A lone phenylalanine is the only aromatic residue in this site on a DUF721 domain-containing protein from Actinomycetota. It sits on a helix, between a leucine-rich helical surface and the exposed edge of a strand.

Target sequence: MTPWQPDPPPDPGPRRLDESLDRLARGIGGPSATALGGVFTRWAEVVGEQVAAHATPLSLASGKLVVSVDHPTWATELRYLQSVVLGRLDEAVGQGVVRSLEVRVRPR

The starting design was a 91-residue minibinder: DKKLKALLQKILKELEEYFKNGNDDSISYFIDALEDLLDLDAFENNPKFKKIILSIITYLIKLYYTPDPDKRKEIREDAIEQIDLFIRELQ

Predicted complex (target, then binder):
Amino acid sequence: MTPWQPDPPPDPGPRRLDESLDRLARGIGGPSATALGGVFTRWAEVVGEQVAAHATPLSLASGKLVVSVDHPTWATELRYLQSVVLGRLDEAVGQGVVRSLEVRVRPR
Amino acid sequence: DKKLKALLQKILKELEEYFKNGNDDSISYFIDALEDLLDLDAFENNPKFKKIILSIITYLIKLYYTPDPDKRKEIREDAIEQIDLFIRELQ
């Protein structure tokens, strides 16, 4: 049924798993795992609870944060607020980590 | 390259089942598989496949840093939906 075999459970000192995630993300041009994790865990803090209910960050690569929204009006709102959101992201996860937003209405 | 595409589709289908069944103990296995995939020279010349893999990594990182069971369920559901789209895009 499954092609993978169970590995022994990783001995998950958080540092070791974080190092693997960080290496993988950086290997494809992404940010550090900590910065990327911060974008997602602090998203509602950055954009506010109302926007966060309708907008979900999908990925971050080469400074471009891709955000999915559930309706075109939220896309318009996020695009209008882009500079404010980018400023708050600079404070939340580091200067220059997110340099632009790409907003997509939820694909089918 | 047909081989790279087929390998990515296989990994995506296995990841889809992983997200559906919710067993976090397997995440290091998928990290290792993704690292091996990214070492292939053909992958450097295919930015579309790179973006797919980065999106998958993003969902794994979201899940790793999110302890709330309700939010974890939401992340898994989003990941499944996105992986399904990626698989269709690769066909």

The binder's helix 2 lay against target Leu17, Leu21, Leu24 and Ile28, while its helix 4 reached across to that phenylalanine, Phe40, and the strand beyond. All structures and outcomes here were computed by a structure prediction model, not measured, and real binding may differ. Mutations always refer to the binder, and each mutant was compared with the current lead, initially the starting design.

## Mutant 1: Phe30Tyr + Leu38Ile

In helix 2, Phe30 had no consistent target contact, while Leu38 rested on target Leu24 and Ile28. The pair came out behind in the prediction, with no reliable placement on the target. Moving the branch at position 38 closer to the backbone may have spoiled the fit, but the added hydroxyl could also have mattered.

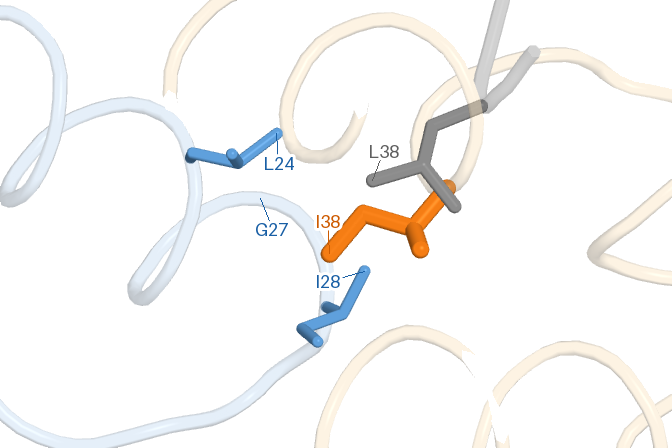
Leu38Ile overlaid on the earlier pose near target Leu24, Gly27 and Ile28, with the old side chain gray, the new one orange and target residues blue. Throughout, dashed lines are the polar contacts of just the one model drawn; the description keeps to bonds found in a majority of the models.

## Mutant 2: Ile57His

Ile57, in helix 4, lay against target Leu24 and Ala25. Predicted binding was weaker with histidine, and the docking became uncertain. A rigid, polar ring probably suited this aliphatic surface poorly.

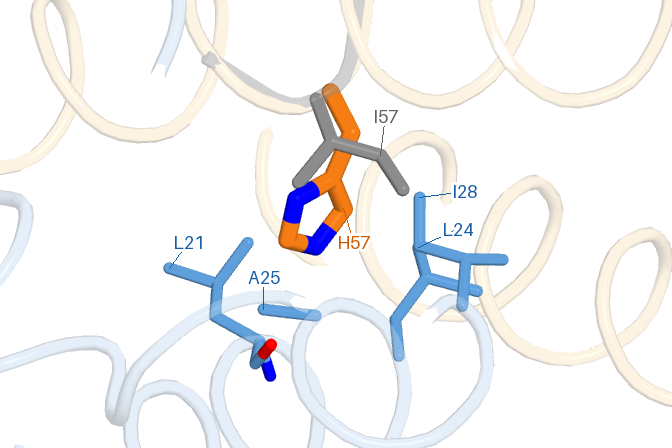
Ile57His overlaid on the earlier pose, beside target Leu21, Leu24, Ala25 and Ile28.

## Mutant 3: Thr58Asn + Leu85Phe

Thr58 of helix 4 touched target Phe40 and Ser59; Leu85 of helix 5 had no lasting contact. The prediction was essentially unchanged, and the mutant was not adopted. In a shifted pose, Asn58 kept Ser59, lost Phe40 and hydrogen-bonded to the backbone of target Leu60, while Phe85 made no steady contact. The new bond may have offset the lost packing.

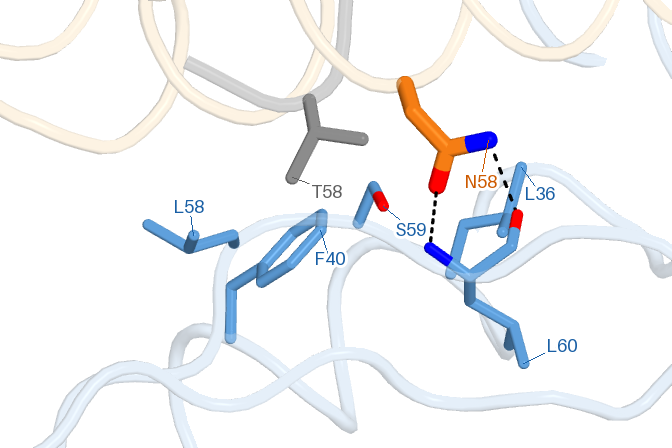
Thr58Asn with target Leu36, Phe40, Leu58, Ser59 and Leu60.

## Mutant 4: Leu38Trp + Tyr65Thr

Leu38 covered target Leu24 and Ile28, and Tyr65 of helix 4 lay over target Gly37 and Thr41. The predicted effect was negative, and no dependable pose emerged. Tryptophan may have crowded its patch, or threonine may have been too short to cover the flat surface that a glycine leaves on a helix.

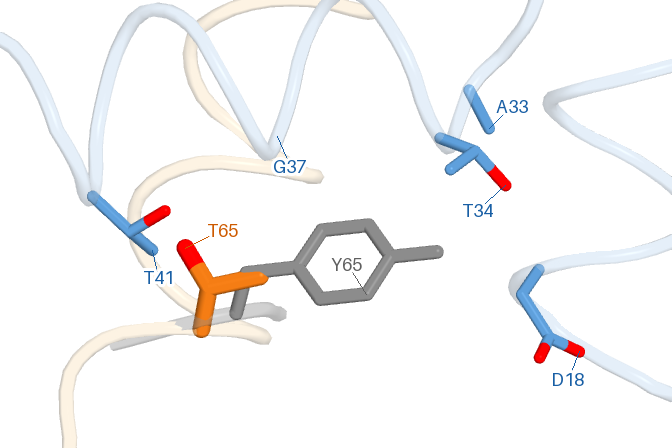
Tyr65Thr with target Asp18, Ala33, Thr34, Gly37 and Thr41.

## Mutant 5: Ile31Leu + Leu38Phe + Ile57Met

Ile31 of helix 2 contacted target Leu17, Ser20 and Leu21; Leu38 and Ile57 met at target Leu24. Together the mutations were expected to hurt, and the model could not place the binder with confidence. All were hydrophobic, which suggests a problem of shape, though none could be singled out.

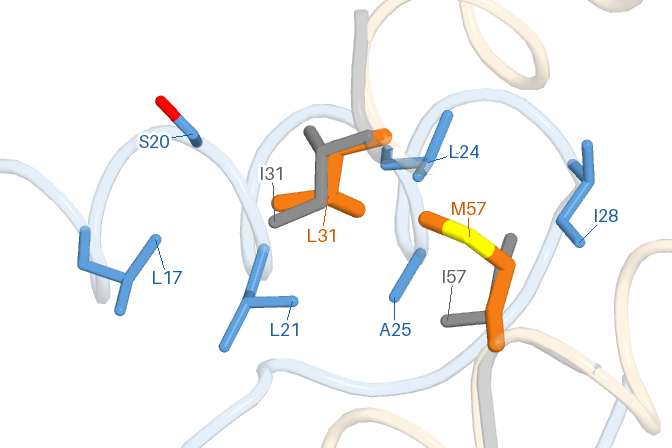
Ile31Leu and Ile57Met overlaid on the earlier pose, along target Leu17, Ser20, Leu21, Leu24, Ala25 and Ile28.

## Mutant 6: Ile31His

Here Ile31, with its contacts to target Leu17, Ser20 and Leu21, was changed alone. The mutant came out about level in the prediction and was set aside. Its pose was uncertain, so no contacts explained the result, and it was weak evidence that histidine fitted there.

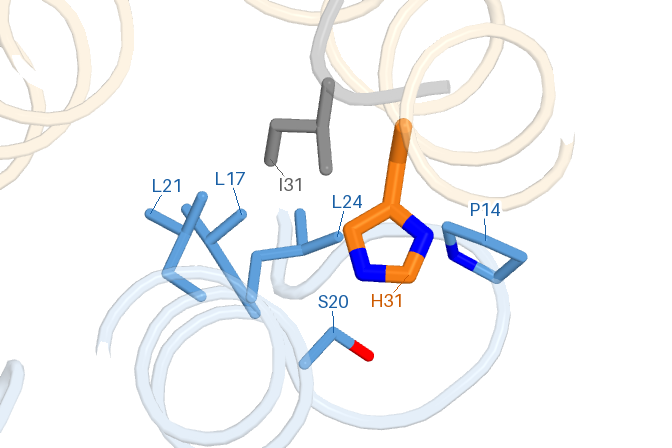
Ile31His with target Pro14, Leu17, Ser20, Leu21 and Leu24.

## Mutant 7: Glu35Asn

Glu35 of helix 2 formed a salt bridge with target Arg23 and leaned on Leu24. Asparagine came out behind in the prediction, without a well-defined pose. Shorter and uncharged, it presumably could not replace the attraction to the arginine.

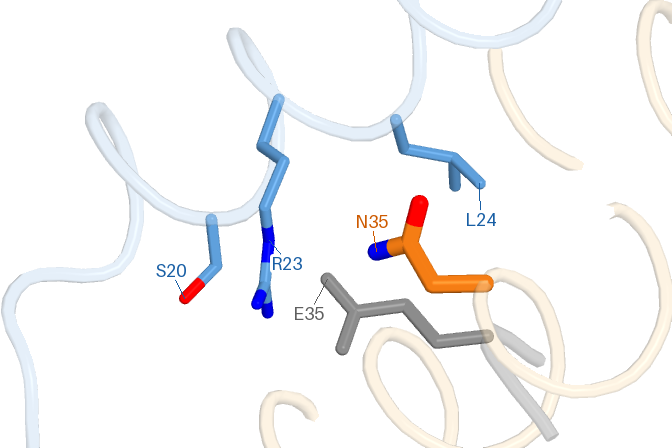
Glu35Asn with target Ser20, Arg23 and Leu24.

## Mutant 8: Glu35Arg + Ser55Asp

Glu35 was paired with target Arg23, whereas Ser55 of helix 4 only grazed target Ser59. Predicted binding was weaker, and the binder found no settled position. Arg35 would have put like charges together, consistent with a preference for an acid there, although Asp55 may have contributed.

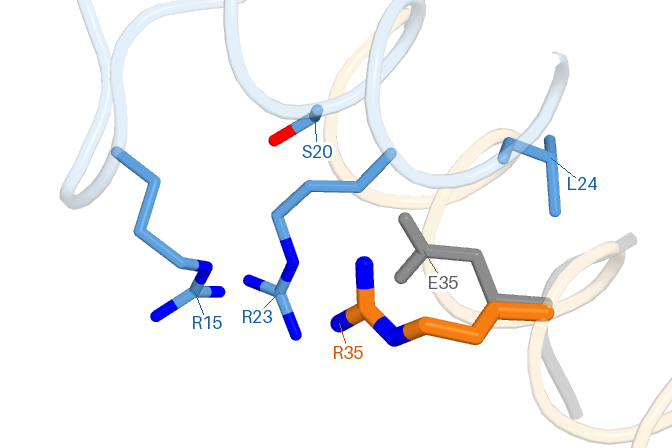
Glu35Arg with target Arg15, Ser20, Arg23 and Leu24.

## Mutant 9: Ile61Val

Ile61 of helix 4 sat among target Leu21, Ala33 and Leu36. Valine came out ahead in the prediction, and this mutant became the current lead. Val61 kept the same partners, but the pose shifted and binder Lys50 gained contact with target Ile28. Trimming one carbon probably let the helix settle more comfortably while preserving its hydrophobic contact.

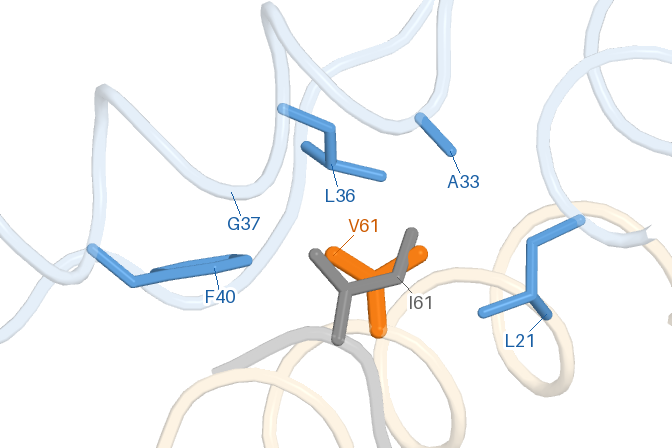
Ile61Val with target Leu21, Ala33, Leu36, Gly37 and Phe40.

## Mutant 10: Ile57Leu

Ile57 bore on target Leu24 and Ala25. With leucine, predicted binding was stronger, and the mutation joined Val61 in the current lead. Leu57 also reached target Leu21 and Leu36, while binder Leu60 lost its packing on Leu21. Binder Lys50 gained a hydrogen bond to the backbone of target Ile28, and binder Asp78 a salt bridge with target Arg106. Leucine's more distant branch may have fitted this pose better, though the gain could equally have come from those other contacts.

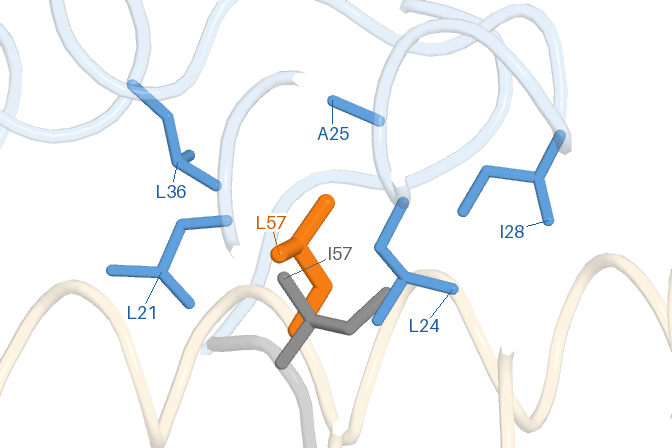
Ile57Leu with target Leu21, Leu24, Ala25, Ile28 and Leu36.

## Mutant 11: Leu54Phe

Leu54 of helix 4 lay between target Ile28 and Ala61. Phenylalanine made no real difference to the prediction, so leucine stayed. The ring added target Pro31, Leu36 and Leu60 as partners, but binder Lys50 lost its hydrogen bond to the Ile28 backbone. Covering more surface apparently brought no net benefit.

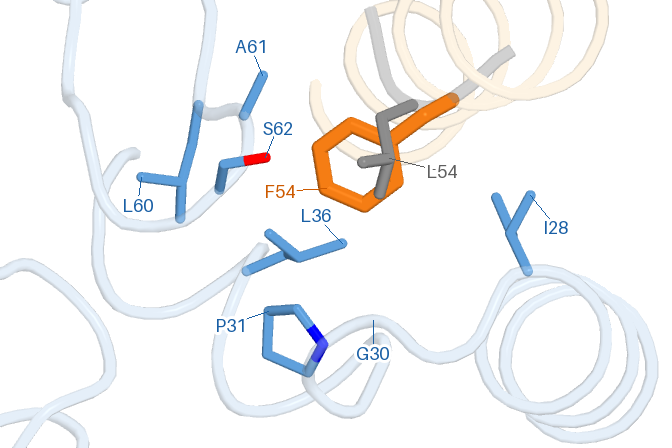
Leu54Phe with target Ile28, Gly30, Pro31, Leu36, Leu60, Ala61 and Ser62.

## Mutant 12: Leu60Asp

Binder Leu60, in helix 4, only brushed target Leu21. The predicted effect of aspartate was strongly negative, and no reliable pose remained. So slight a contact hardly explained the loss. More likely, the charge was costly in hydrophobic surroundings, or the mutation disturbed the binder's own fold.

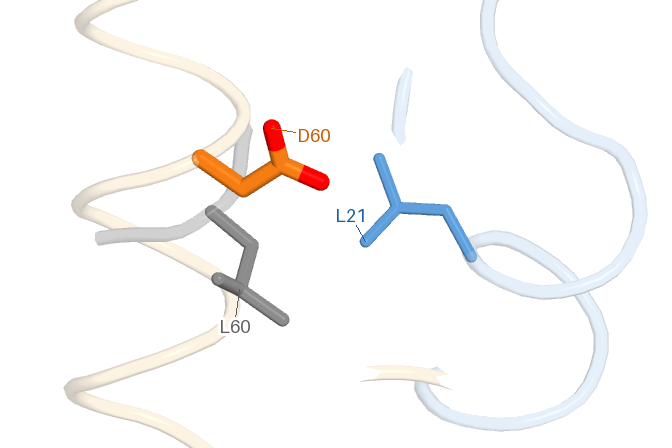
Leu60Asp beside target Leu21.

## Mutant 13: Leu54Tyr

Leu54, still against target Ile28 and Ala61, was replaced with a different aromatic residue. Tyrosine came out far behind in the prediction, with the docking unresolved. Because phenylalanine had been tolerated, the hydroxyl was the likely cause, either overfilling the space or being buried without a partner.

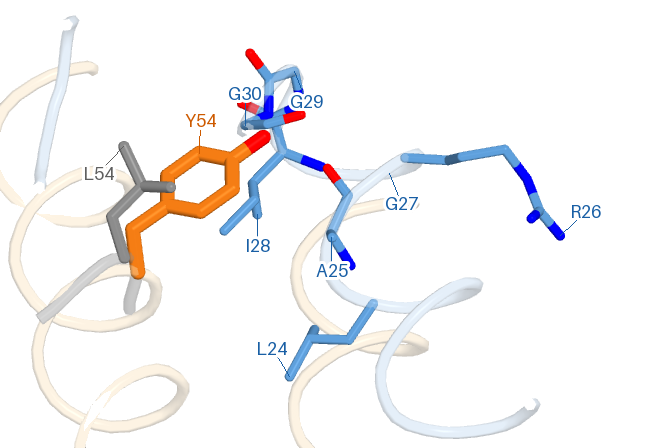
Leu54Tyr overlaid on the earlier pose, beside target Leu24 through Gly30.

## Mutant 14: Thr58Ser + Tyr64Phe

In the current lead, Thr58 touched target Leu36, Phe40 and Ser59 and hydrogen-bonded to the backbone of target Leu60. Tyr64, further along helix 4, lay on target Leu17, Asp18 and Leu21. The pair was expected to help, and both were carried forward.

Ser58 gave up Leu36 but kept its other contacts, including the hydrogen bond, and Phe64 retained the tyrosine's partners. Binder Leu38 lost target Leu24, binder Leu57 lost Leu21, and the Lys50 hydrogen bond disappeared. The contacts therefore did not explain the gain; less crowding at 58 or a less polar ring at 64 might have.

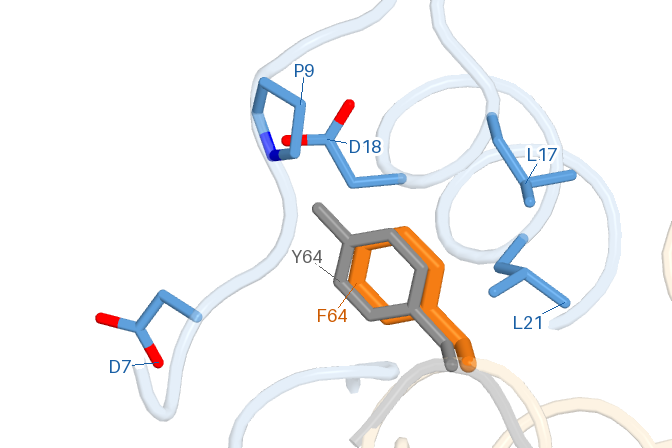
Tyr64Phe with target Asp7, Pro9, Leu17, Asp18 and Leu21.

## Mutant 15: Ile27Ala + Leu57Thr

Ile27 of helix 2 rested on target Leu17, and Leu57 on target Leu24, Ala25 and Leu36. Predicted binding was weaker for the pair. Ala27 still touched Leu17, but Thr57 no longer reached Leu36. Binder Ile31 gained Leu17 and Leu38 regained Leu24, while binder Phe43 left target Ile28 and binder Lys51 approached the like charge of target Lys64. Thinner packing or that repulsion could have been responsible, and neither mutation was isolated.

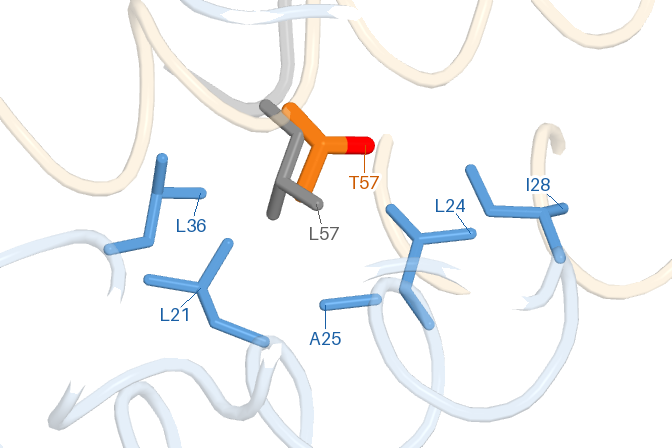
Leu57Thr with target Leu21, Leu24, Ala25, Ile28 and Leu36.

## Mutant 16: Ser28Leu + Leu57Thr + Tyr59Met

Ser28 of helix 2 and Tyr59 of helix 4 made only glancing contact with target Leu17 and Leu58, respectively; Leu57 lay on target Leu24, Ala25 and Leu36. The combination was expected to hurt badly, and its placement was unreliable. Extra bulk at position 28 may have obstructed docking, but the three effects could not be separated.

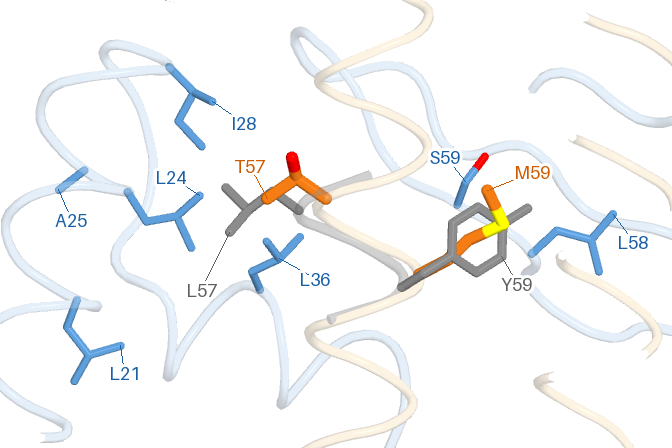
Leu57Thr and Tyr59Met with target Leu21, Leu24, Ala25, Ile28, Leu36, Leu58 and Ser59.

## Mutant 17: Ser58Tyr

Ser58 nestled against target Phe40 and Ser59, hydrogen-bonded to the backbone of target Leu60. Predicted binding was much weaker with tyrosine. The ring instead touched target Leu36 and Pro57 and bonded to the Pro57 backbone, a partner that binder Lys62 lost. Binder Val61 and Tyr65 gained Phe40 and binder Leu57 regained Leu21, but the contact of binder Lys50 with Ile28 and the salt bridge from binder Glu81 to Arg106 vanished. Tyrosine was probably too large for a spot that had accommodated serine, threonine and asparagine.

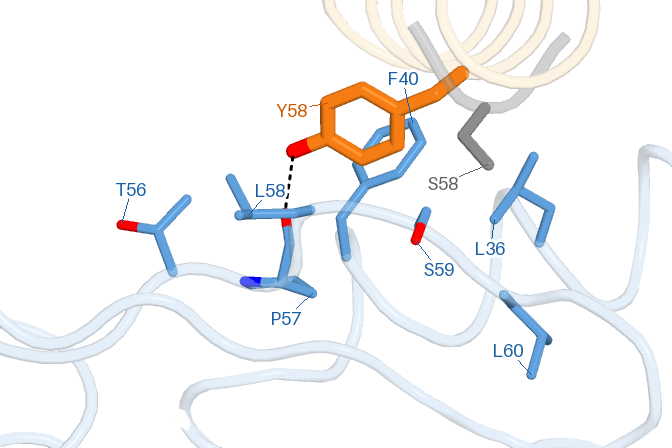
Ser58Tyr with target Leu36, Phe40 and Thr56 through Leu60.

## Mutant 18: Ile31Val + Leu54Ala + Leu57Thr

Ile31 now touched target Ser20, Leu21 and Leu24; Leu54 met target Ile28 and Ala61; and Leu57 met target Leu24, Ala25 and Leu36. This mutant came out far ahead in the prediction and became the current lead.

Val31 and Ala54 kept their predecessors' partners, while Thr57 let go of Leu36. Binder Ser58 gained packing on target Leu36 and Leu60, and binder Leu38 regained Leu24, although binder Phe43 lost Ile28. Shrinking these side chains together may have let the helices seat more closely. Thr57 had also appeared in two mutants that fell behind, so its value probably depended on its companions, and no single mutation could be credited.

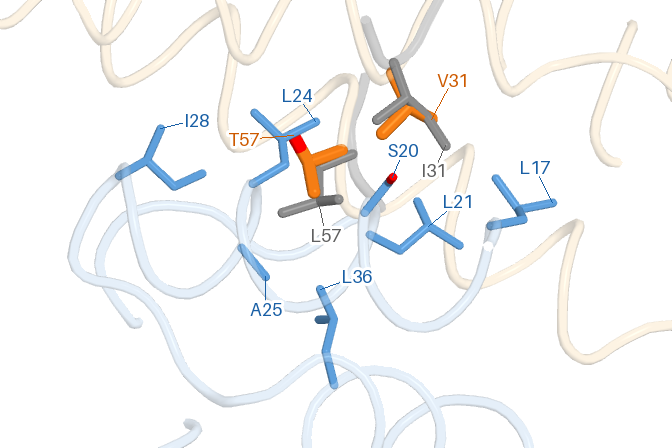
Ile31Val and Leu57Thr with target Leu17, Ser20, Leu21, Leu24, Ala25, Ile28 and Leu36.

## Mutant 19: Tyr59Met

Binder Tyr59 now lay on target Leu58 and Ser59. The predicted effect of methionine was neutral, and tyrosine was retained. Met59 touched only Ser59, but binder Gln82 picked up Leu58 and hydrogen-bonded to Ser59. Binder Phe43 regained target Ile28, while binder Ser58 lost Leu36. These exchanges may have cancelled out, and they suggested that Met59 alone had not caused the loss in mutant 16.

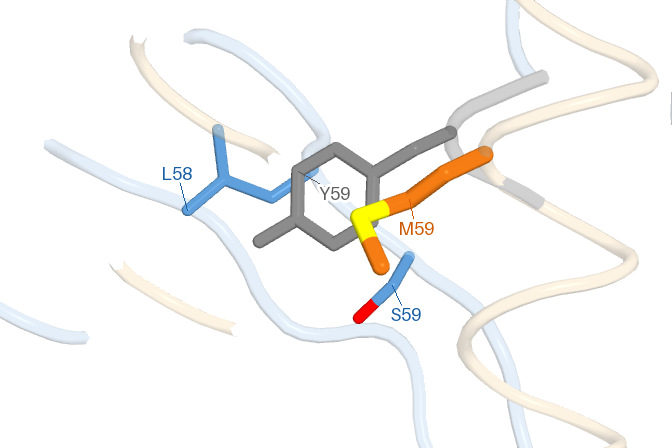
Tyr59Met with target Leu58 and Ser59.

## What the predictions favored

The best design overall was mutant 18, far ahead of the start in the prediction and with a confidently modelled interface. Relative to the start, it carried Ile31Val + Leu54Ala + Ile57Thr + Thr58Ser + Ile61Val + Tyr64Phe.

Final sequence: DKKLKALLQKILKELEEYFKNGNDDSISYFVDALEDLLDLDAFENNPKFKKIIASITSYLVKLFYTPDPDKRKEIREDAIEQIDLFIRELQ

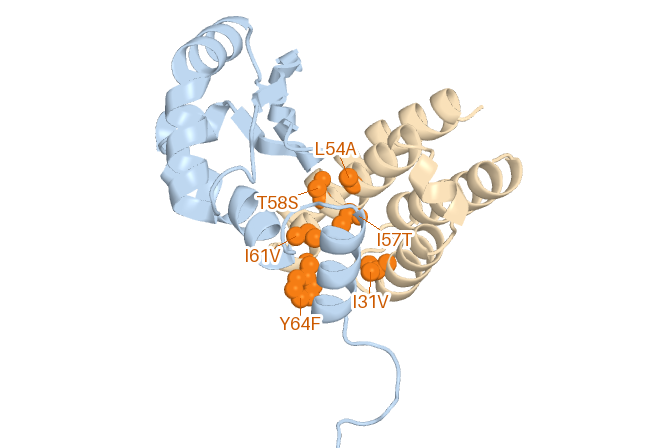
The final complex, with the target pale blue, the binder pale orange and side chains that differ from the start shown as orange spheres.

The predictions favored compact side chains against the target's hydrophobic face: binder Val31 and Val61 at target Leu21, Ala54 at Ile28 and Ala61, and Thr57 at Leu24 and Ala25. Threonine was favored only alongside Val31 and Ala54; leucine had served at 57 before. Around them, binder Ile27, Leu34, Leu38 and Ile53 supplied aliphatic cover along target Leu17, Leu24 and Ile28, and the rings of Phe64 and Tyr65 lay over the leucines at 17 and 21 and over Gly37, respectively.

Beside target Phe40, the model preferred a small polar residue at binder position 58, able to bond to the Leu60 backbone, with binder Lys62 bonding to the Pro57 backbone. Acids matched the target's arginines: binder Glu35 at Arg15 and Arg23, and Asp78 and Glu81 at Arg106.

The clearest things to avoid, according to the predictions, were tyrosine at binder position 54 or 58, aspartate at 60, histidine at 57 and loss of the acid at 35. Every replacement of Leu38 also fell behind, though always in combination with other mutations. Overall, the modelled target favored a close fit over added bulk.